# Nanobody mutations against a Cupriavidus CBS domain-containing protein

Target, a CBS domain-containing protein from Cupriavidus: MGRLTTNTDEARHVLKITQGMPLFGIVLIRMKDGTVLDGVIRRSDIRHRAASETDQAPAGYSASFTVETRARELVTIDVLDVHAVANAWSEFKGEYARLGMVSIADLPPPSANGWSTARWK

Starting nanobody, numbered sequentially along the chain: QVQLVESGGGLVQPGGSLRLSCVASGFTSSDNFMNWFRQAPGKEREFVAGVISGTGATYYADSVKGRFTVSRDDAKNTVYLQMNSLKPEDTGVYYCKRLGFSTDDELWGQGTQVTVSS

Folding the sequences together gives this model.
Amino acid sequence: MGRLTTNTDEARHVLKITQGMPLFGIVLIRMKDGTVLDGVIRRSDIRHRAASETDQAPAGYSASFTVETRARELVTIDVLDVHAVANAWSEFKGEYARLGMVSIADLPPPSANGWSTARWK
Amino acid sequence: QVQLVESGGGLVQPGGSLRLSCVASGFTSSDNFMNWFRQAPGKEREFVAGVISGTGATYYADSVKGRFTVSRDDAKNTVYLQMNSLKPEDTGVYYCKRLGFSTDDELWGQGTQVTVSS
């Protein structure tokens, strides 16, 4: 589960990253610490928390996703730790298909956002 | 305005070498993954090699590992593809591609022809 955003800049960042991610497929991820990784999207979770007048807290988001790396490791990433993502289907589909991790017969995900939003209370 | 211009293609005998260049203009040092793709007649474009800005991490298609080397010169906004031990199956149009992070659109060059034939 991703950390809850604490200000407008963080919320805008989460929305930017999640809107740019494909629904399914292969992504290349540049982390804020400068590291880069690639993997197949296996799971994603974004949640929206409504503003609270009682706590004087603004509305916020929490977002995370899980990729399976070429080493077959599941890595869950908090979107607040992500600098940027790119849709790398065209670059990596051949290698991931040879590894049995994707099917080339499946259509690559469109550029459309693949996240679903759920509110929590 | 971002433009990508490839050069260095040509006709070469099997076992020969070529060095392709891709000069990018109109953008500053931003996060990008600069790639080479190729397309043989009647086939889909396929990934060849790529290099990430900053870290310099590189990626290669299995068919070219050990024979091709991708590199970049950030001062010149140029990406290179050194192709050694060329084979007839390497024949095709080689395209430079900029993969944008997040919501940036991808950008392609116009391509340079590589022909490997005896």
């Amino acid at each position: 589960m991703g950390r809850l955003t604490t200000n407008t800049d963080e919320a805008r960042h989460v929305l930017k990253i999640t809107q740019g991610m494909p629904l399914f497929g292969i992504v290349l991820i540049r982390m804020k610490d400068g590291t880069v990784l690639d993997g197949v999207i296996r799971r994603s979770d974004i949640r929206h928390r409504a503003a609270s007048e009682t706590d004087q807290a603004p509305a916020g988001y929490s977002a995370s996703f899980t990729v399976e790396t070429r080493a077959r490791e599941l890595v869950t990433i908090d979107v607040l730790d992500v600098h940027a993502v790119a849709n790398a289907w065209s670059e990596f589909k051949g290698e991931y298909a040879r590894l049995g991790m994707v099917s080339i017969a499946d259509l690559p995900p469109p550029s459309a956002n693949g996240w679903s939003t759920a509110r929590w209370k | 305005q971002v433009q990508l211009v490839e050069s260095g293609g040509g006709l070469v005998q099997p076992g020969g070498s070529l060095r392709l260049s891709c000069v990018a203009s109109g953008f500053t040092s931003s996060d990008n993954f600069m790639n080479w793709f190729r397309q043989a007649p009647g086939k889909e474009r396929e990934f060849v090699a790529g290099v990430i800005s900053g870290t310099g991490a590189t990626y290669y298609a299995d068919s070219v590992k050990g024979r091709f080397t991708v590199s970049r010169d950030d001062a010149k906004n140029t990406v290179y593809l050194q192709m050694n031990s060329l084979k007839p199956e390497d024949t095709g149009v080689y395209y430079c591609k900029r993969l944008g992070f997040s919501t940036d659109d991808e950008l392609w060059g116009q391509g340079t022809q590589v022909t490997v034939s005896s």

All structures and effects reported here come from a computational model's assessment of the interface, not from measurement.

## Step 1: D31G, Y59F, G100N

With D31G, Y59F and G100N, predicted binding is much weaker than for the starting template. In CDR1, Gly31 cannot replace Asp31's salt bridge to target Arg30 or its hydrogen bond to His83. In CDR2, Phe59 loses Tyr59's packing on target Phe92, while CDR3's Asn100 finds no stable partner. The missing charge pair is a plausible cause.

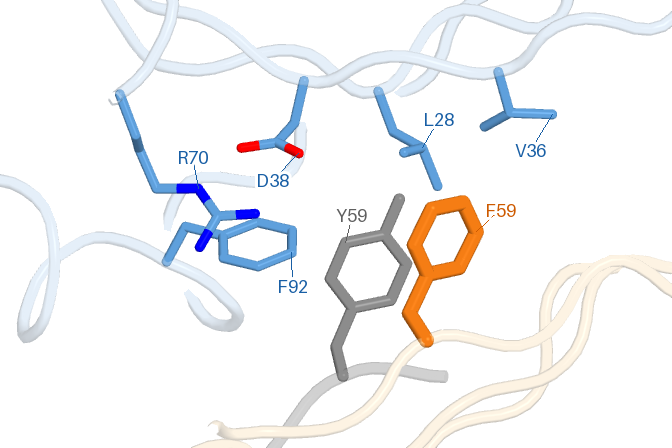
Y59F near target Leu28, Arg70 and Phe92, with the old side chain gray, the new one orange and target residues blue. Only one of the repeated predictions is pictured each time, with dashes for its possible hydrogen bonds; the text goes by what most predictions agree on, which may be fewer bonds.

## Step 2: S53F, T103E

S53F with T103E is expected to reduce affinity. Ser53 hydrogen-bonds to target Arg30 through both backbone and side chain, whereas Phe53 makes no lasting contact, suggesting that a small polar residue fits better. Glu103 loses a faint contact with target Lys16, and the Asp31 bond to target His83 and Ile52 packing on target Leu28 also disappear.

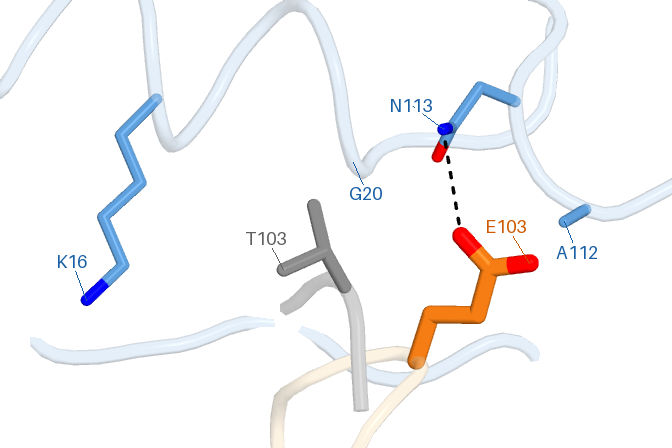
T103E near target Lys16, Gly20 and Asn113.

## Step 3: F101R, S102K

F101R and S102K are computed to be strongly unfavorable, leaving no reliable binding mode. In the template, Phe101 lies against target Leu28, Arg30 and Ala84 through Ala86, and Ser102 pairs its backbone with target Val85. Two positive charges probably suit this largely nonpolar patch poorly, especially beside the target's Arg30.

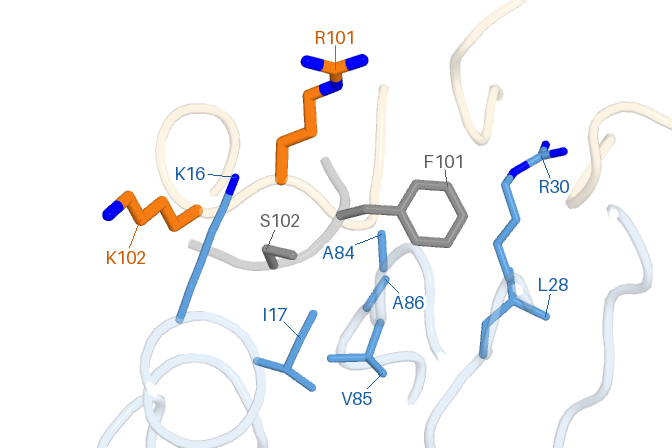
F101R and S102K overlaid on the template's pose, near target Lys16, Arg30 and Val85.

## Step 4: N35D, L99F

Predicted binding is sharply reduced by N35D and L99F, and the model cannot place the nanobody with confidence. Asn35 donates a hydrogen bond to target Glu91, which aspartate would likely repel. Phe99 replaces a leucine resting on target Ala86, but its separate effect is unknown.

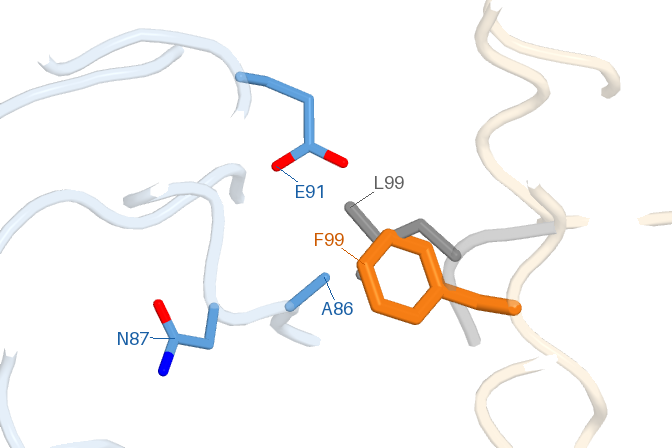
L99F overlaid on the template's pose, near target Ala86, Asn87 and Glu91.

## Step 5: F33W, A57T, S102D

The variant carrying F33W, A57T and S102D is predicted to bind more tightly and becomes the template. Trp33 keeps phenylalanine's contacts with target Leu28, Glu91 and Phe92 and adds Ala86 and Ala88, so the larger ring may fill this surface better. Thr57 brushes target Val36, and Ile52 gains packing on target Arg30. Asp102 trades the backbone bond to target Val85 for a light touch on Lys16.

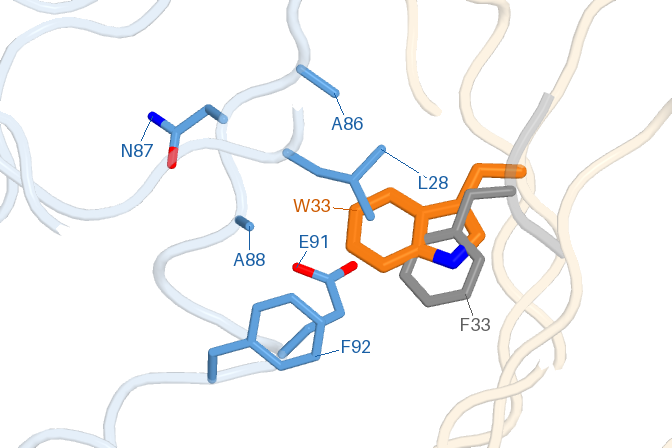
F33W among target Leu28, Ala86, Ala88, Glu91 and Phe92.

## Step 6: Y59I, D104E

Y59I plus D104E makes predicted binding much weaker. Ile59 still packs against target Leu28 and Phe92, and neither acid at binder position 104 holds a contact. Elsewhere, Ser53 loses a hydrogen bond to target Arg30 and Phe101 leaves target Leu28. The mutated residues' own contacts do not explain the drop.

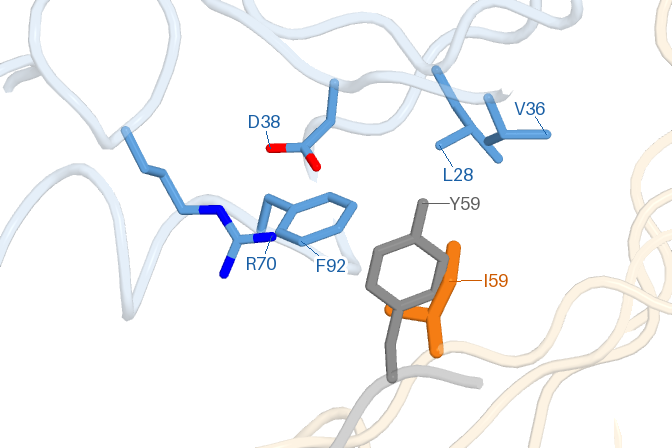
Y59I near target Leu28, Val36 and Phe92.

## Step 7: N35R, Y59K, F101H

Together, N35R, Y59K and F101H are expected to reduce affinity greatly, and no dependable complex emerges. Arginine could in principle pair with target Glu91, but may be too long for Asn35's place. Lys59 and His101 put more polar groups where the template's aromatic rings flank target Leu28.

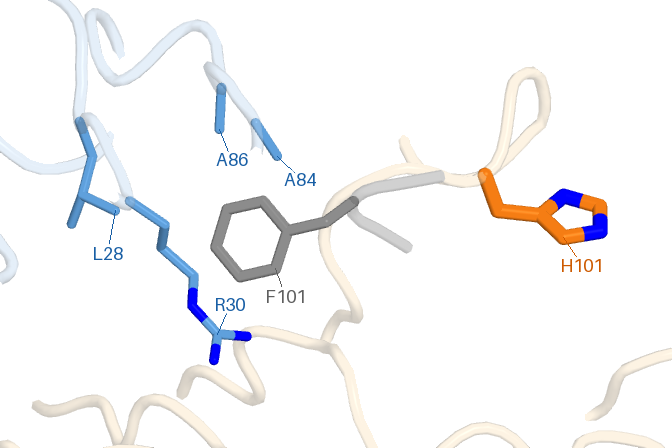
F101H overlaid on the template's pose, near target Leu28, Arg30, Ala84 and Ala86.

## Step 8: N35Y, I52L

N35Y with I52L is computed to be highly unfavorable, with the nanobody's placement uncertain. Tyrosine may crowd the spot where Asn35 bonds to target Glu91. Leucine keeps Ile52's hydrophobicity but branches differently, which could disturb packing on target Leu28, Arg30 and Val36.

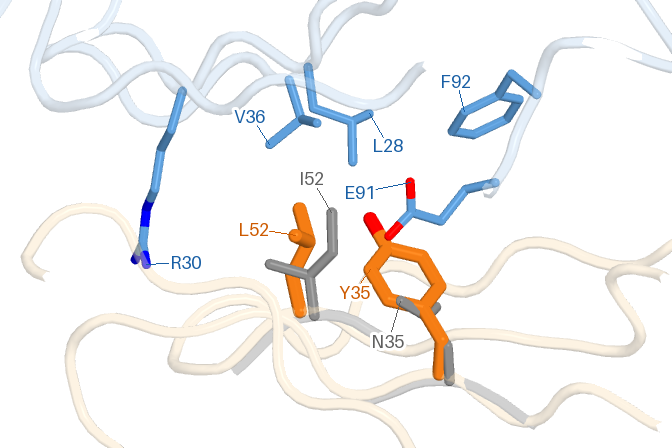
I52L and N35Y near target Leu28, Arg30, Val36 and Glu91.

## Step 9: I52V, D102W

Predicted binding is reduced with I52V and D102W. The shorter Val52 keeps target Val36 but loses Leu28 and Arg30. Trp102 packs on target Lys16, Ile17 and Gly20 and restores the backbone bond to Val85, while binder Asp31 and Thr55 gain packing on target His83 and Val36, respectively. These additions bring no net benefit, and the contacts leave the reason unclear.

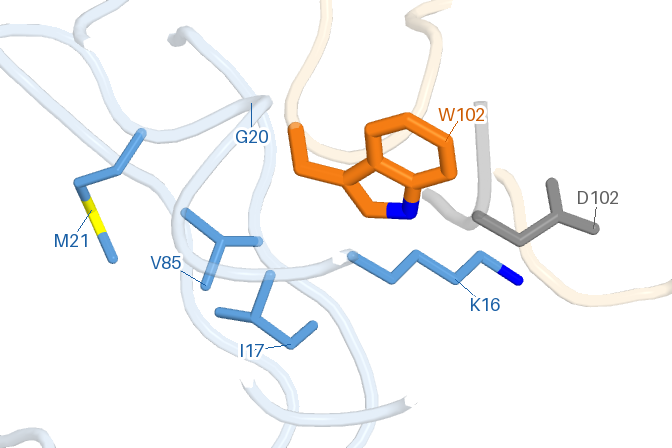
D102W near target Lys16, Ile17, Gly20 and Val85, with the old binder overlaid on the new pose.

## Step 10: N35G, K97A

After N35G and K97A, the nanobody is predicted to bind far more weakly and has no well-defined position. The mutations remove both Asn35's hydrogen bond and Lys97's salt bridge to target Glu91. That carboxylate probably needs a polar partner when the binder covers it.

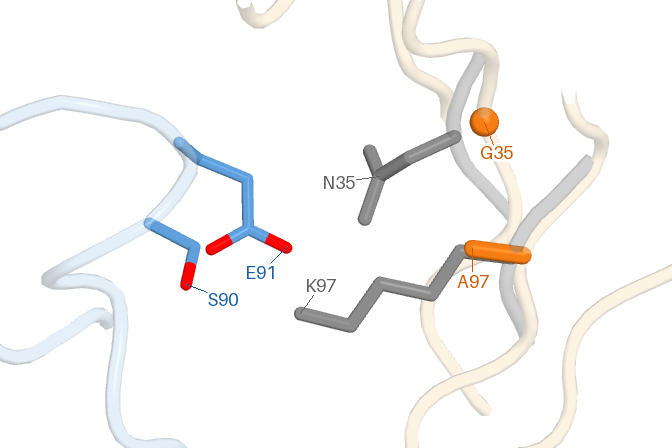
K97A and N35G overlaid on the template's pose, near target Ser90 and Glu91.

## Step 11: I52V, L99Y

I52V with L99Y is expected to enhance affinity, and this variant becomes the template. Tyr99 retains leucine's packing on target Ala86 and adds a hydrogen bond to the Val85 backbone. Asp102 now bonds to target His83, and Tyr59 reaches target Arg70. Val52 only grazes target Leu28, Arg30 and Val36. Since I52V also appears in step 9, tyrosine is the likelier contributor, though it is not tested alone.

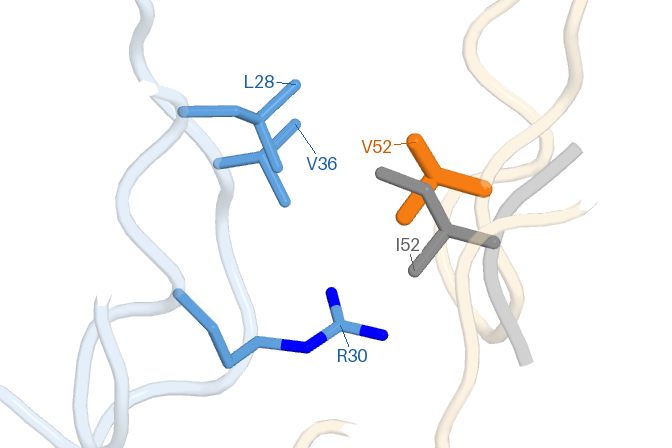
I52V near target Leu28, Arg30 and Val36.

## Step 12: S53N, K97T, Y99F

Predicted binding is far weaker with S53N, K97T and Y99F, and no convincing arrangement is found. Thr97 cannot form the salt bridge to target Glu91, Phe99 lacks the hydroxyl for bonding to target Val85, and Asn53 changes a hydrogen-bond partner of target Arg30. Any of these could contribute.

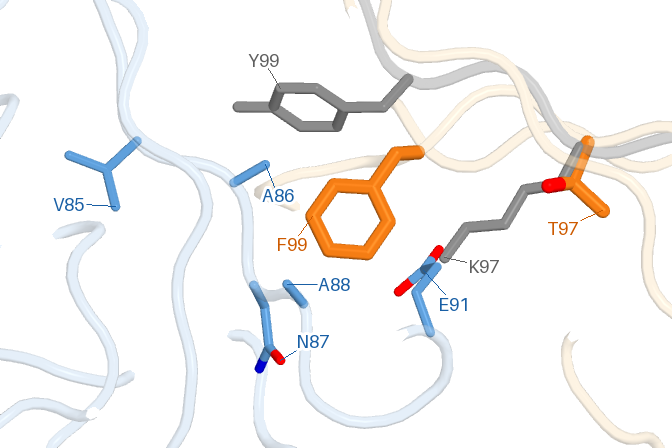
Y99F and K97T overlaid on the template's pose, near target Val85, Ala86 and Glu91.

## Step 13: N35Y, V52Y, F101H

The combination of N35Y, V52Y and F101H is computed to be very unfavorable and yields no trustworthy complex. Bulky rings replace Asn35, beside target Glu91, and Val52, beside target Val36, so crowding is plausible. His101 also offers a less hydrophobic face to target Leu28, Arg30 and Ala84.

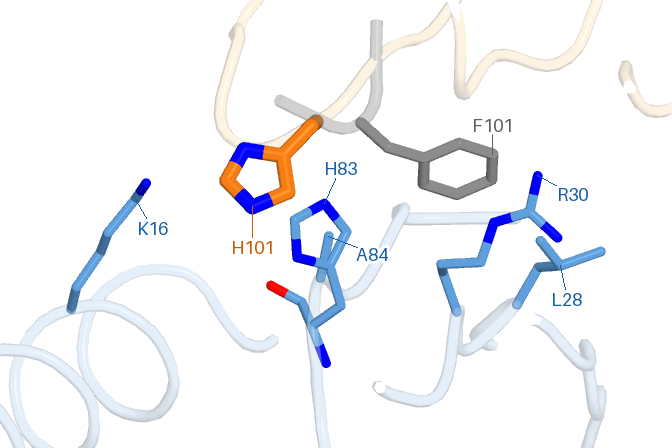
F101H overlaid on the template's pose, near target Leu28, Arg30, His83 and Ala84.

## Step 14: W33L, S53D

W33L and S53D greatly reduce predicted binding, leaving the pose unresolved. Leucine is probably too small to span Trp33's footprint across target Leu28, Ala86, Ala88, Glu91 and Phe92. Asp53 might attract target Arg30, but any such benefit fails to rescue the pair.

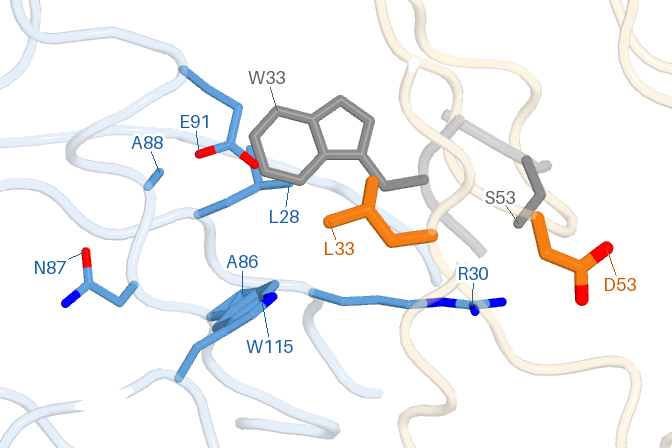
W33L and S53D near target Leu28, Arg30, Ala88 and Glu91.

## Step 15: G100D, D104S

With G100D and D104S, predicted binding is improved, and both mutations enter the template. Neither new CDR3 residue holds a target contact. Asp104's slight contact with target Val85 disappears, as does packing by Tyr59 on target Arg70 and by Phe101 on target Leu28. The contacts do not account for the gain, though altered loop flexibility or charge placement might.

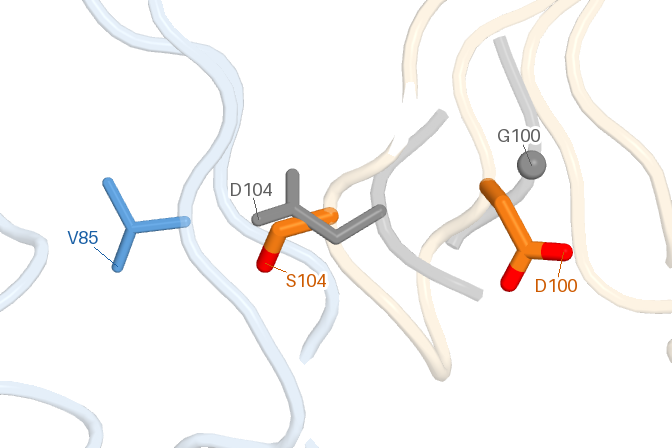
D104S and G100D near target Val85.

## Step 16: N35H, F101Y, E106Q

A variant with N35H, F101Y and E106Q is predicted to bind much more weakly. His35 packs on target Glu91, which Asn35 only skims. Tyr101 keeps target Ala84 but loses Arg30, and Gln106 grazes target Asn113 and Gly114. Trp33 gives up target Ala88, Glu91 and Phe92 for Arg30. That loss may outweigh new contacts from Asp31 to target His83 and from Phe47 to target Phe92.

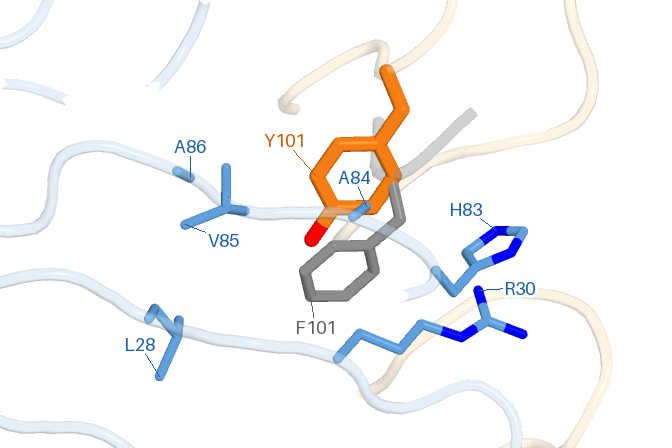
F101Y near target Arg30, His83 and Ala84.

## Step 17: F101I, D102N

F101I with D102N is expected to reduce affinity substantially. Ile101 packs on target His83 and Ala84 in place of Arg30 and Ala84, and neutral Asn102 loses the hydrogen bond to His83, although Asp31 gains one. The nanobody shifts, and Trp33 moves from target Ala88, Glu91 and Phe92 toward Arg30 and Ala84. The CDR3 pair may therefore help hold CDR1 in position.

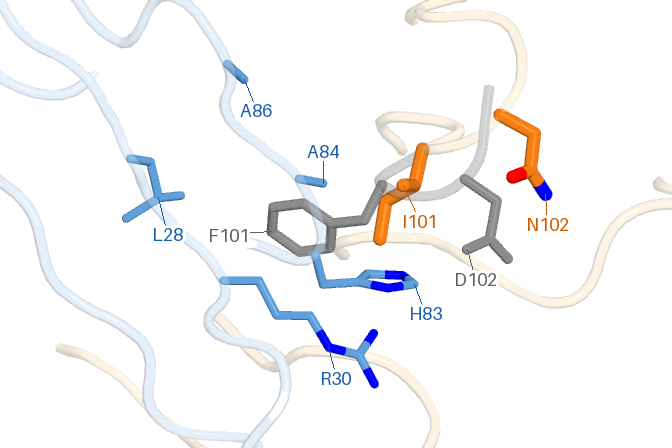
F101I and D102N near target Arg30, His83 and Ala84.

## Step 18: D31I, W33F

Predicted binding is much weaker with D31I and W33F. Ile31 packs on target Arg30 but cannot form a salt bridge, and Ser53 loses a hydrogen bond to the same arginine. Phe33 keeps only target Leu28 and Glu91 from tryptophan's footprint. Phe101 regains target Leu28, which apparently does not compensate.

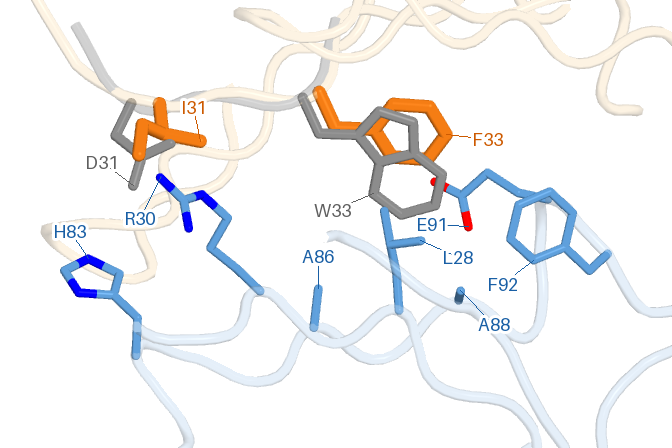
W33F and D31I near target Leu28, Arg30, Glu91 and Phe92.

## The resulting design

The best design is the template from step 15, which carries F33W, I52V, A57T, L99Y, G100D, S102D and D104S. Its interface is modelled with confidence, and its predicted binding is much stronger than that of the starting nanobody.

Final sequence: QVQLVESGGGLVQPGGSLRLSCVASGFTSSDNWMNWFRQAPGKEREFVAGVVSGTGTTYYADSVKGRFTVSRDDAKNTVYLQMNSLKPEDTGVYYCKRYDFDTSDELWGQGTQVTVSS

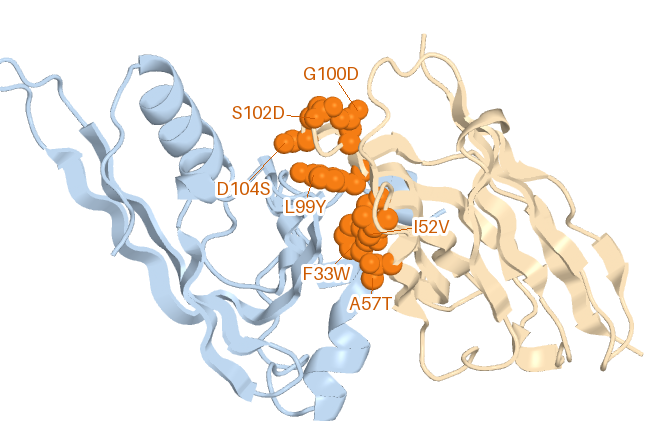
The final complex, with the target pale blue, the binder pale orange and side chains that differ from the start as orange spheres.

## What the target wants from a binder

Because every step combines mutations, preferences at single positions are inferences. The predictions favor a broad aromatic residue, Trp33, bridging the target's strand residues Leu28 and Ala86 and its helix residues Glu91 and Phe92. Around it, binder Tyr59 covers target Leu28 and Phe92, Phe101 covers Arg30 and Ala84, and Thr57 rests on Val36. Framework Phe37 and Phe47 pack against the helix at Glu91.

They also favor matched polar partners: acidic Asp31 and small Ser53 for target Arg30, basic Lys97 for target Glu91, and framework Asp62 for target Arg98, despite the nearby like charge of Glu95. Along the target strand, Tyr99 bonds to the Val85 backbone and Asp102 to His83.

The predictions argue against removing these charge pairs, shrinking Trp33 or putting bulk at position 53. Every variant that replaces Asn35, Tyr59 or Phe101 has much weaker predicted binding, so these residues are best retained.